# Fitting a nanobody to a lysine-rich site on a plant ribosomal protein

One lysine stands out on our target, a ribosomal protein from green plants. It sits on a helix beside two leucines, offering both a charged tip and a hydrocarbon stem.

Here is the target: MKVCMLGDAQHVEEAEKMGLDYMDVEALKKMNKNKKLVKKLAKKYHAFLASETIIKKIPRLLGPGLNKAGKFPTLVTHQEFLESKVNETKSTVKFQLKKVLCMGVAVGNLSMCRGP

And here is our starting nanobody: DVQLVESGGGSVQAGGSLRLSCAASGKSSFLNVMGWFRQAPGKEREGVAAGNINDGRTYYADSVKGRFTVSLDNAENTVYLQMNSLKPEDTALYYCAAGIGDDDDWLEPENYLYWGQGTQVTVSS

This is the structural model for those sequences.
């Protein structure tokens, strides 16, 4: 399960400390909406995360390619711990396509499954 | 930020050998391929050889197969190009590059995000 952090300086530092693959703003600018490269990037990673400060810039920096691949990045705020968000993403991102909830957790009201 | 620095260029007689080095610095965990490209005066830049950082596979242009060998030193973040049996038509400015590759297009420049400044190789007859 491979996840890539599209991060501002704070999140890049956190990603480095935990050994998570990342792209900073300069790397994103170098992609320059190159459709072929964005497609290759989308094939390399199962999911993407993006800093709050960057996520709105993704269409300008990378074009529509991640969205077309069904892998538009999930937002990470600076109030969240990156490691926790990564673990959550690894556990459920394949079921993001899914909006899939684990069985029985969705006690009509909260239970576990949907959680929430 | 990623920086690539080539070295090892120079002048040599036809039939001779040179070894180019490219040292990479900076964070590059999303990059998985390093390659060598060359451009002679008046010609388009062309791919020469490439290596996959993750599994060590290598790829070569037909014009250099059997004469050039690319190798990777992941501990040093360095890629090498051993050039043997050099010909005058190998004369060019040689660039190191790093990018994102999959199972094809290893020698296409558009797959490469970071480029070095180039090192000159001159092969005299």
């Amino acid at each position: 399960m491979k996840v890539c952090m599209l991060g501002d300086a704070q999140h890049v530092e956190e990603a480095e400390k935990m050994g998570l693959d990342y792209m900073d703003v300069e790397a994103l600018k170098k992609m320059n909406k190159n459709k072929k490269l964005v497609k290759k990037l989308a094939k390399k990673y199962h999911a993407f995360l993006a800093s709050e400060t960057i996520i709105k810039k993704i269409p300008r920096l990378l074009g529509p390619g991640l969205n077309k691949a069904g892998k538009f990045p999930t937002l990470v705020t600076h109030q969240e711990f990156l490691e926790s968000k990564v673990n959550e993403t690894k556990s459920t991102v394949k079921f993001q396509l899914k909006k899939v909830l684990c069985m029985g957790v969705a006690v009509g009201n909260l239970s576990m499954c949907r959680g929430p | 930020d990623v920086q690539l620095v080539e070295s090892g260029g120079g002048s040599v007689q036809a039939g001779g050998s040179l070894r180019l080095s490219c040292a990479a610095s900076g964070k590059s965990s999303f990059l998985n391929v390093m390659g060598w490209f060359r451009q002679a005066p008046g010609k388009e830049r062309e791919g020469v050889a490439a290596g996959n950082i993750n599994d060590g596979r290598t790829y070569y242009a037909d014009s250099v197969k059997g004469r050039f060998t690319v190798s990777l030193d992941n501990a040093e973040n360095t890629v090498y190009l051993q050039m043997n049996s050099l010909k005058p038509e190998d004369t060019a400015l040689y660039y190191c590059a790093a990018g994102i590759g999959d199972d094809d297009d290893w020698l296409e420049p558009e797959n490469y995000l970071y480029w070095g400044q180039g090192t000159q190789v001159t092969v005299s007859s």

Numbering sequentially along each chain, that lysine is target Lys40. The nanobody's CDR3 loop meets it, along with target Lys30, Met31, Lys36 and Leu37, while CDR1 lies against target Asp21, Tyr22, Met23, Ala27 and Tyr45.

Every structure and outcome here is computed, with nothing measured in a lab. All mutations are in the binder, and each mutant is built on the running best and compared with it.

## Asp102Glu + Tyr114Arg

This CDR3 pair scores below the starting design. Asp102 forms a salt bridge with target Lys40, and Tyr114 rests on target Lys30. Arginine may be repelled by that lysine, but the mutant cannot be placed reliably enough to tell.

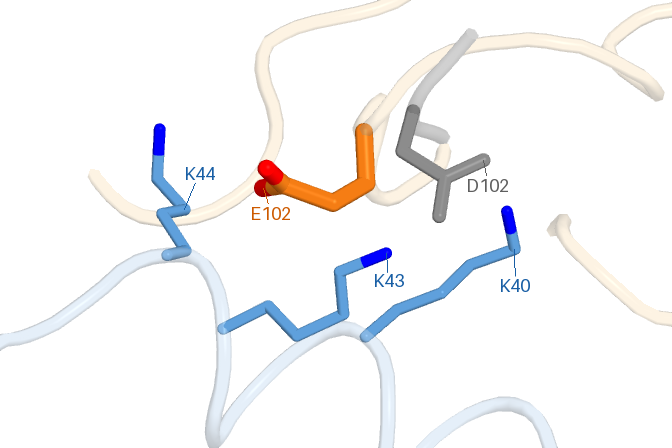
Asp102Glu beside target Lys40, Lys43 and Lys44, with the old side chain gray, the new one orange and the target's residues blue. These views use one predicted model apiece and draw its polar contacts as dashes; some don't hold up in repeat predictions, and the text doesn't count them.

## Ser29Asp + Asp105Glu + Asn111Tyr + Tyr114Trp

We get a large predicted loss. Ser29 in CDR1 touches target Asp21, so aspartate could bring like charges together. The CDR3 mutations all enlarge side chains that already meet target lysines. Without a dependable pose, repulsion and crowding remain guesses.

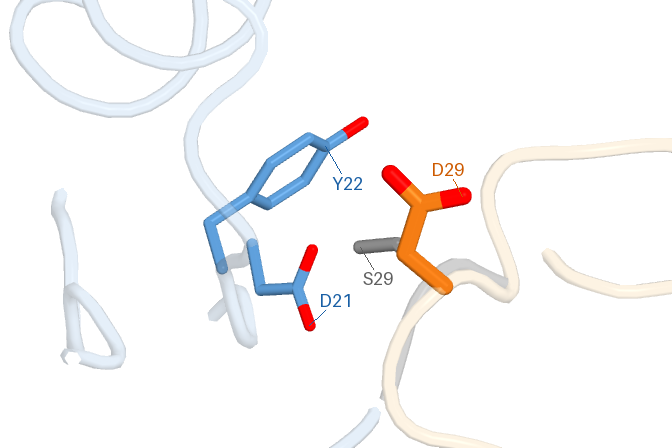
Ser29Asp beside target Asp21 and Tyr22.

## Ser29Tyr + Phe30Tyr + Glu110Ala + Asn111Trp

This mutant scores far below the start. Phe30 lies against target Met23, Ala27 and Tyr45, where an added hydroxyl may be hard to bury. Big rings at binder positions 29 and 111 may not fit either, though the mutant's placement is uncertain.

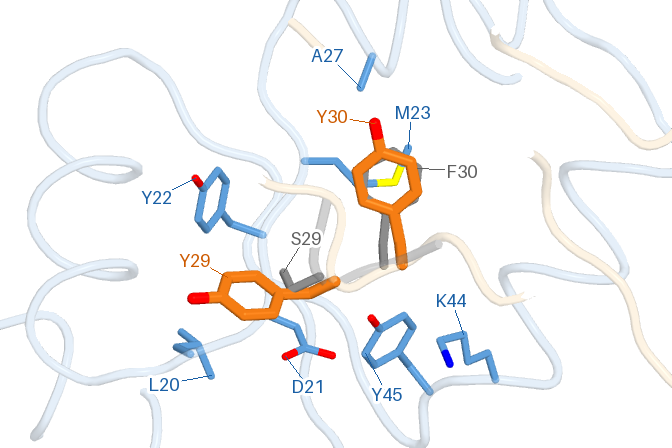
Phe30Tyr and Ser29Tyr near target Asp21, Met23, Ala27 and Tyr45.

## Ser29Pro + Asn111Ser

A predicted gain makes this the running best. Pro29 keeps serine's contact with target Asp21, adds Tyr22 and may stiffen CDR1. Where Asn111 leans on target Leu37 and Lys40, the smaller serine hydrogen-bonds to Lys40. That lysine also gains a hydrogen bond with the binder's Ile100 backbone, while its salt bridge to Asp102 gives way to packing. Either mutation could be responsible.

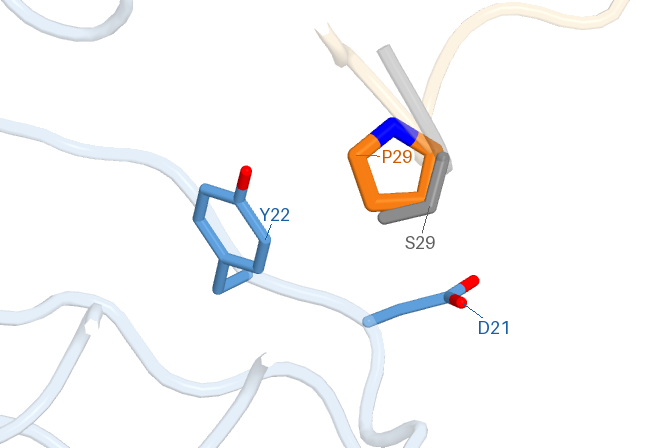
Ser29Pro beside target Asp21 and Tyr22.

## Phe30Trp + Ile100Leu

The pair scores above the running best and is carried forward. In CDR1, Trp30 keeps target Met23 and Tyr45, exchanges Ala27 for Met31 and Leu41, and hydrogen-bonds to Lys44 through its backbone. In CDR3, Leu100 retains both interactions with target Lys40 and adds Leu41. Together, the broader ring and differently branched chain seem to cover the hydrophobic patch more fully.

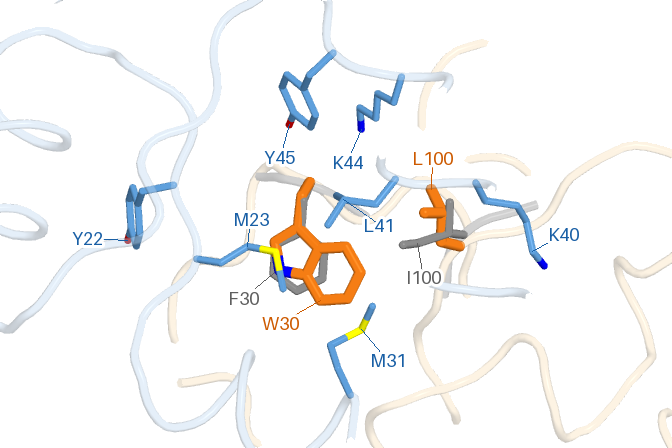
Phe30Trp and Ile100Leu among target Met23, Met31, Lys40, Leu41 and Tyr45.

## Leu100Met + Asp103Ala + Glu110Ile + Leu113Ile

These CDR3 mutations give a predicted loss. Met100 extends to target Lys44, Ile110 gains a backbone hydrogen bond to target Asn34, and Ile113 keeps leucine's partners. The cost may lie nearby, where binder Trp30 leaves target Leu41 and Ser111 loses its bond to target Lys40.

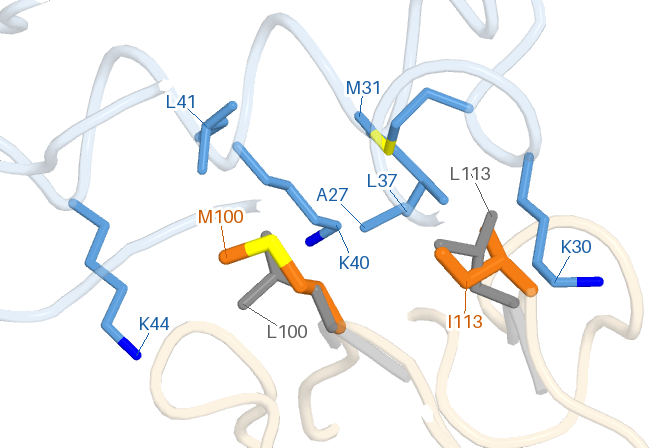
Leu100Met and Leu113Ile with target Lys30, Met31, Lys40, Leu41 and Lys44.

## Pro29Asn + Leu113Tyr

Here the predicted loss is large, and no trustworthy pose emerges. Asparagine removes the ring that rests on target Asp21 and Tyr22. Tyrosine may also be too bulky for the spot Leu113 occupies against target Lys30 and Met31.

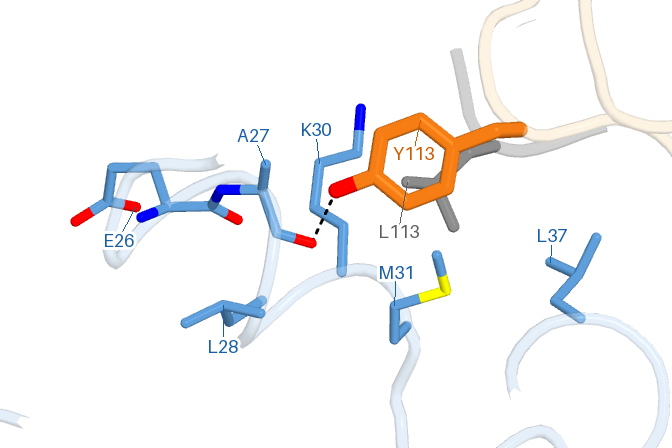
Leu113Tyr near target Lys30, Met31 and Leu37.

## Leu100Val + Ser111Thr + Leu113Phe + Tyr114Ser

The combination scores far below the running best. The shorter Val100 misses target Leu41, Thr111 loses the hydrogen bond to target Lys40, and Phe113 gives up target Met31. Ser114 does hydrogen-bond to target Lys30, but that apparently cannot offset the poorer CDR3 fit.

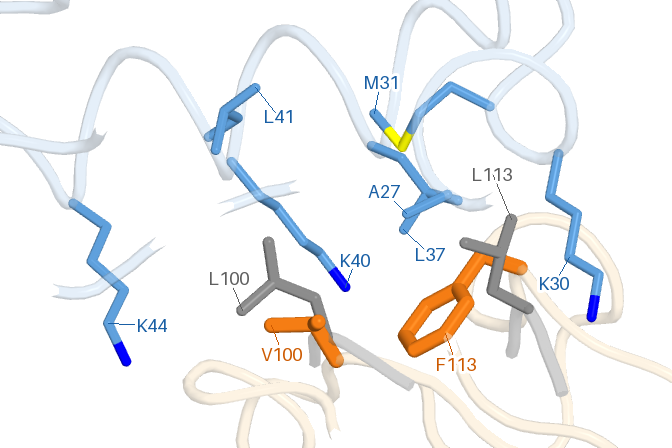
Leu100Val and Leu113Phe with target Lys30, Met31, Leu37, Lys40 and Leu41.

## Pro29Arg + Gly101Ala

The result is a predicted loss. Arg29 leaves target Tyr22, forming a salt bridge with target Glu16 and a hydrogen bond to the Leu20 backbone. Ala101, like glycine, only grazes target Lys40. Meanwhile, Trp30 loses target Met31 and Leu100 its backbone bond to target Lys40, which may outweigh the new polar contacts.

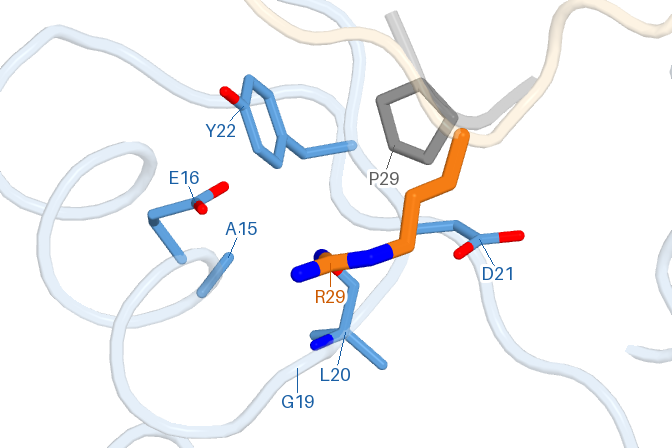
Pro29Arg near target Glu16, Leu20, Asp21 and Tyr22.

## Leu31Val + Glu108Asp + Leu113Val + Tyr114Leu

This set brings a predicted gain, and all four mutations carry forward. Asp108 forms a salt bridge with target Lys36, where glutamate has no lasting partner. Val113 adds target Leu37 to Lys30 and Met31, Leu114 keeps tyrosine's contact with target Lys30, and Val31 stays peripheral.

Elsewhere, target Met31 passes from binder Trp30 to Leu100, binder Asn32 hydrogen-bonds to target Lys44, and framework Asp1 pairs with target Lys30. All four side chains shrink, perhaps letting the loops settle better.

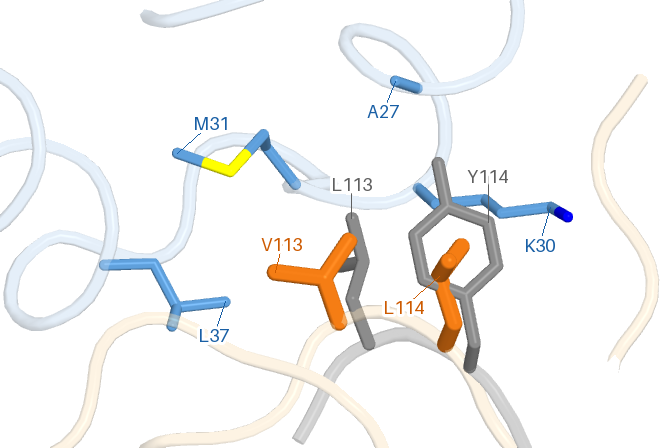
Leu113Val and Tyr114Leu with target Ala27, Lys30, Met31 and Leu37.

## Val31Leu + Leu114Tyr

Reverting these two scores below the running best. Leu31 gains a backbone bond to target Lys44, and Tyr114 still meets target Lys30, but the contacts just gained by binder Asp1, Asn32 and Leu100 disappear. At least one of Val31 and Leu114 therefore seems to contribute.

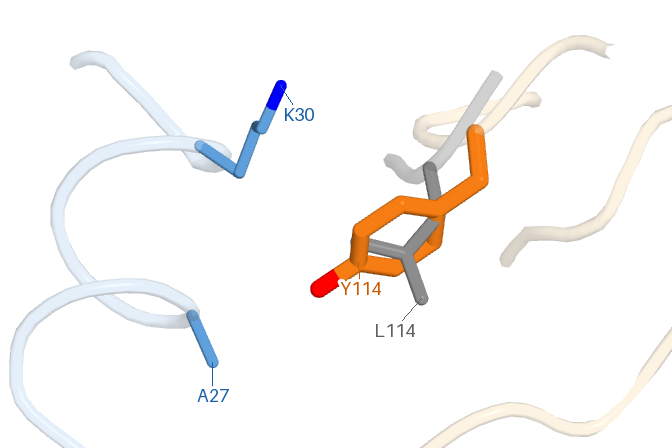
Leu114Tyr beside target Ala27 and Lys30.

## Asn32Asp + Gly101Arg + Glu110Asp + Tyr112Glu

A large predicted loss follows. Asp32 turns a hydrogen bond with target Lys44 into a salt bridge, but the shorter Asp110 loses its bond to target Asn34. Arg101 and Glu112 hardly reach the target. Binder Leu100 also comes off target Met31 and Leu37, a plausible part of the cost.

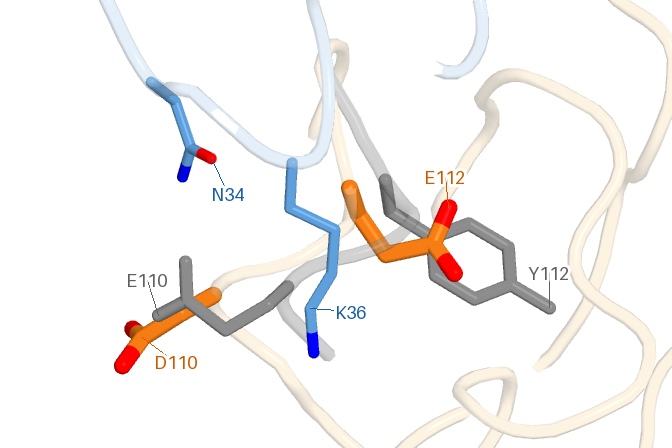
Glu110Asp and Tyr112Glu with target Asn34 and Lys36.

## Pro29Asp + Gly101Ala + Asp105His + Ser111Ile

This mutant scores far below the running best and has no reliable placement. Histidine removes the charge that pairs Asp105 with target Lys36 and Lys40, and isoleucine lacks Ser111's hydroxyl for bonding to target Lys36. Asp29 may also repel target Asp21.

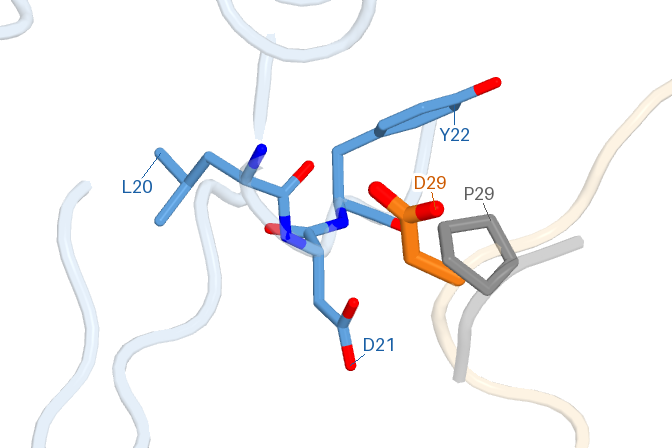
Pro29Asp, laid onto the earlier design's pose, near target Leu20, Asp21 and Tyr22.

## Asn54Thr + Leu100Pro

The predicted loss is again large, with the pose unresolved. Asn54 in CDR2 only brushes target Lys44, whereas Leu100 nestles among target Met31, Leu37, Lys40 and Leu41. Proline is the likelier cause, since it shortens that reach and constrains the backbone.

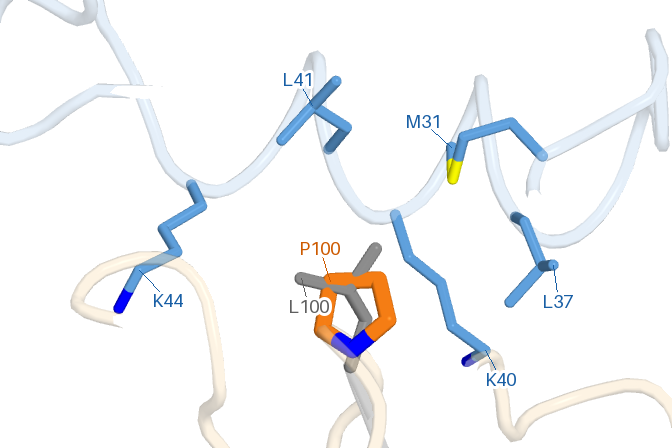
Leu100Pro among target Met31, Leu37, Lys40 and Leu41.

## Ile53Thr + Arg57Ser + Pro109Leu + Ser111Asp

Together these score far below the running best. Asp111 swaps serine's hydrogen bond for salt bridges to target Lys36 and Lys40, yet Leu100 loses target Met31 and Leu37. The other three positions have no stable contact before or after, so contacts cannot explain their share.

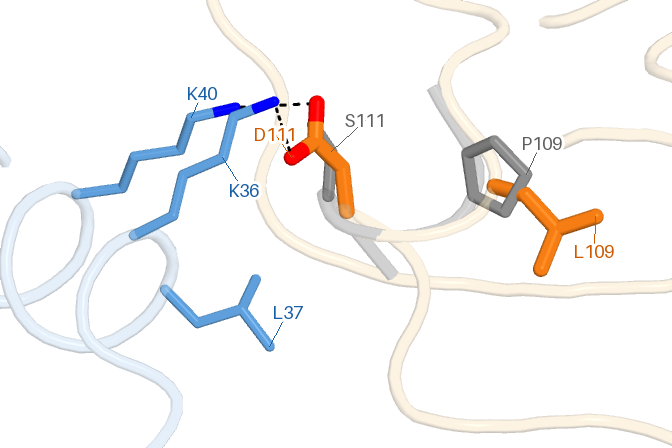
Ser111Asp and Pro109Leu with target Lys36, Leu37 and Lys40.

## Pro29Leu + Asn32Ser + Asp105Pro + Ser111Gly

We see a large predicted loss. Ser32 preserves the hydrogen bond to target Lys44, but Leu29 misses target Tyr22. Pro105 gives up the salt bridges to target Lys36 and Lys40, and Gly111 the hydrogen bond to Lys36, probably loosening CDR3's hold on that helix.

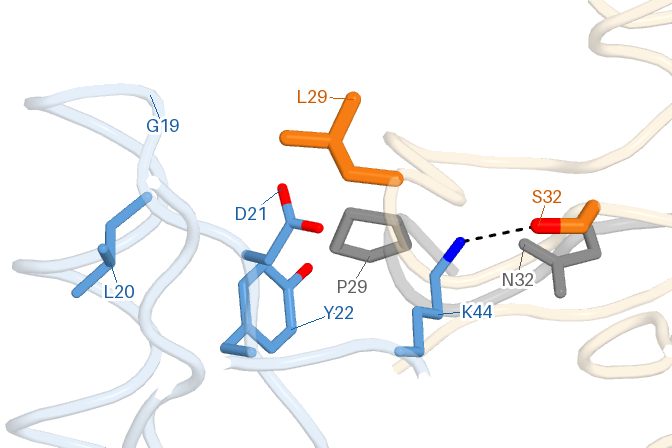
Pro29Leu and Asn32Ser near target Asp21, Tyr22 and Lys44.

## What this target wants

The overall best carries Ser29Pro + Phe30Trp + Leu31Val + Ile100Leu + Glu108Asp + Asn111Ser + Leu113Val + Tyr114Leu. It scores far above the start, with a confidently predicted interface.

Its sequence is: DVQLVESGGGSVQAGGSLRLSCAASGKSPWVNVMGWFRQAPGKEREGVAAGNINDGRTYYADSVKGRFTVSLDNAENTVYLQMNSLKPEDTALYYCAAGLGDDDDWLDPESYVLWGQGTQVTVSS

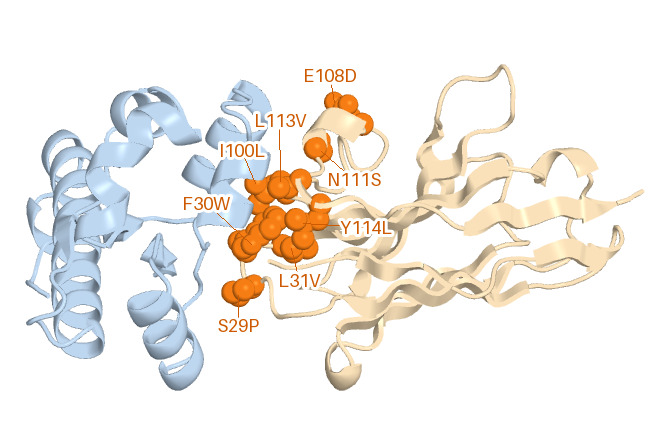
The whole final complex, with the target pale blue, the binder pale orange and side chains that differ from the start as orange spheres.

The predictions favor a hydrophobic center of moderately sized aliphatic side chains. Binder Leu100 covers target Met31, Leu37, Lys40 and Leu41, with Val113 and Leu114 continuing onto target Lys30. In CDR1, they favor proline at 29 against target Asp21 and Tyr22, and tryptophan at 30 against target Met23 and Ala27.

Around that center, they favor aspartates at binder positions 102, 105 and 108 facing target Lys36 or Lys40. Hydrogen bonds complete the rim, from binder Asn32, Glu110 and Ser111 to target Lys44, Asn34 and Lys36, respectively.

They disfavor mutants that replace Pro29 or Leu100, put an aromatic ring at 113, or add bulk at 111, although each was tested only alongside other mutations. Nor is a new salt bridge enough: even on this lysine-rich surface, several mutants gain one, give up hydrophobic packing and end with a predicted loss.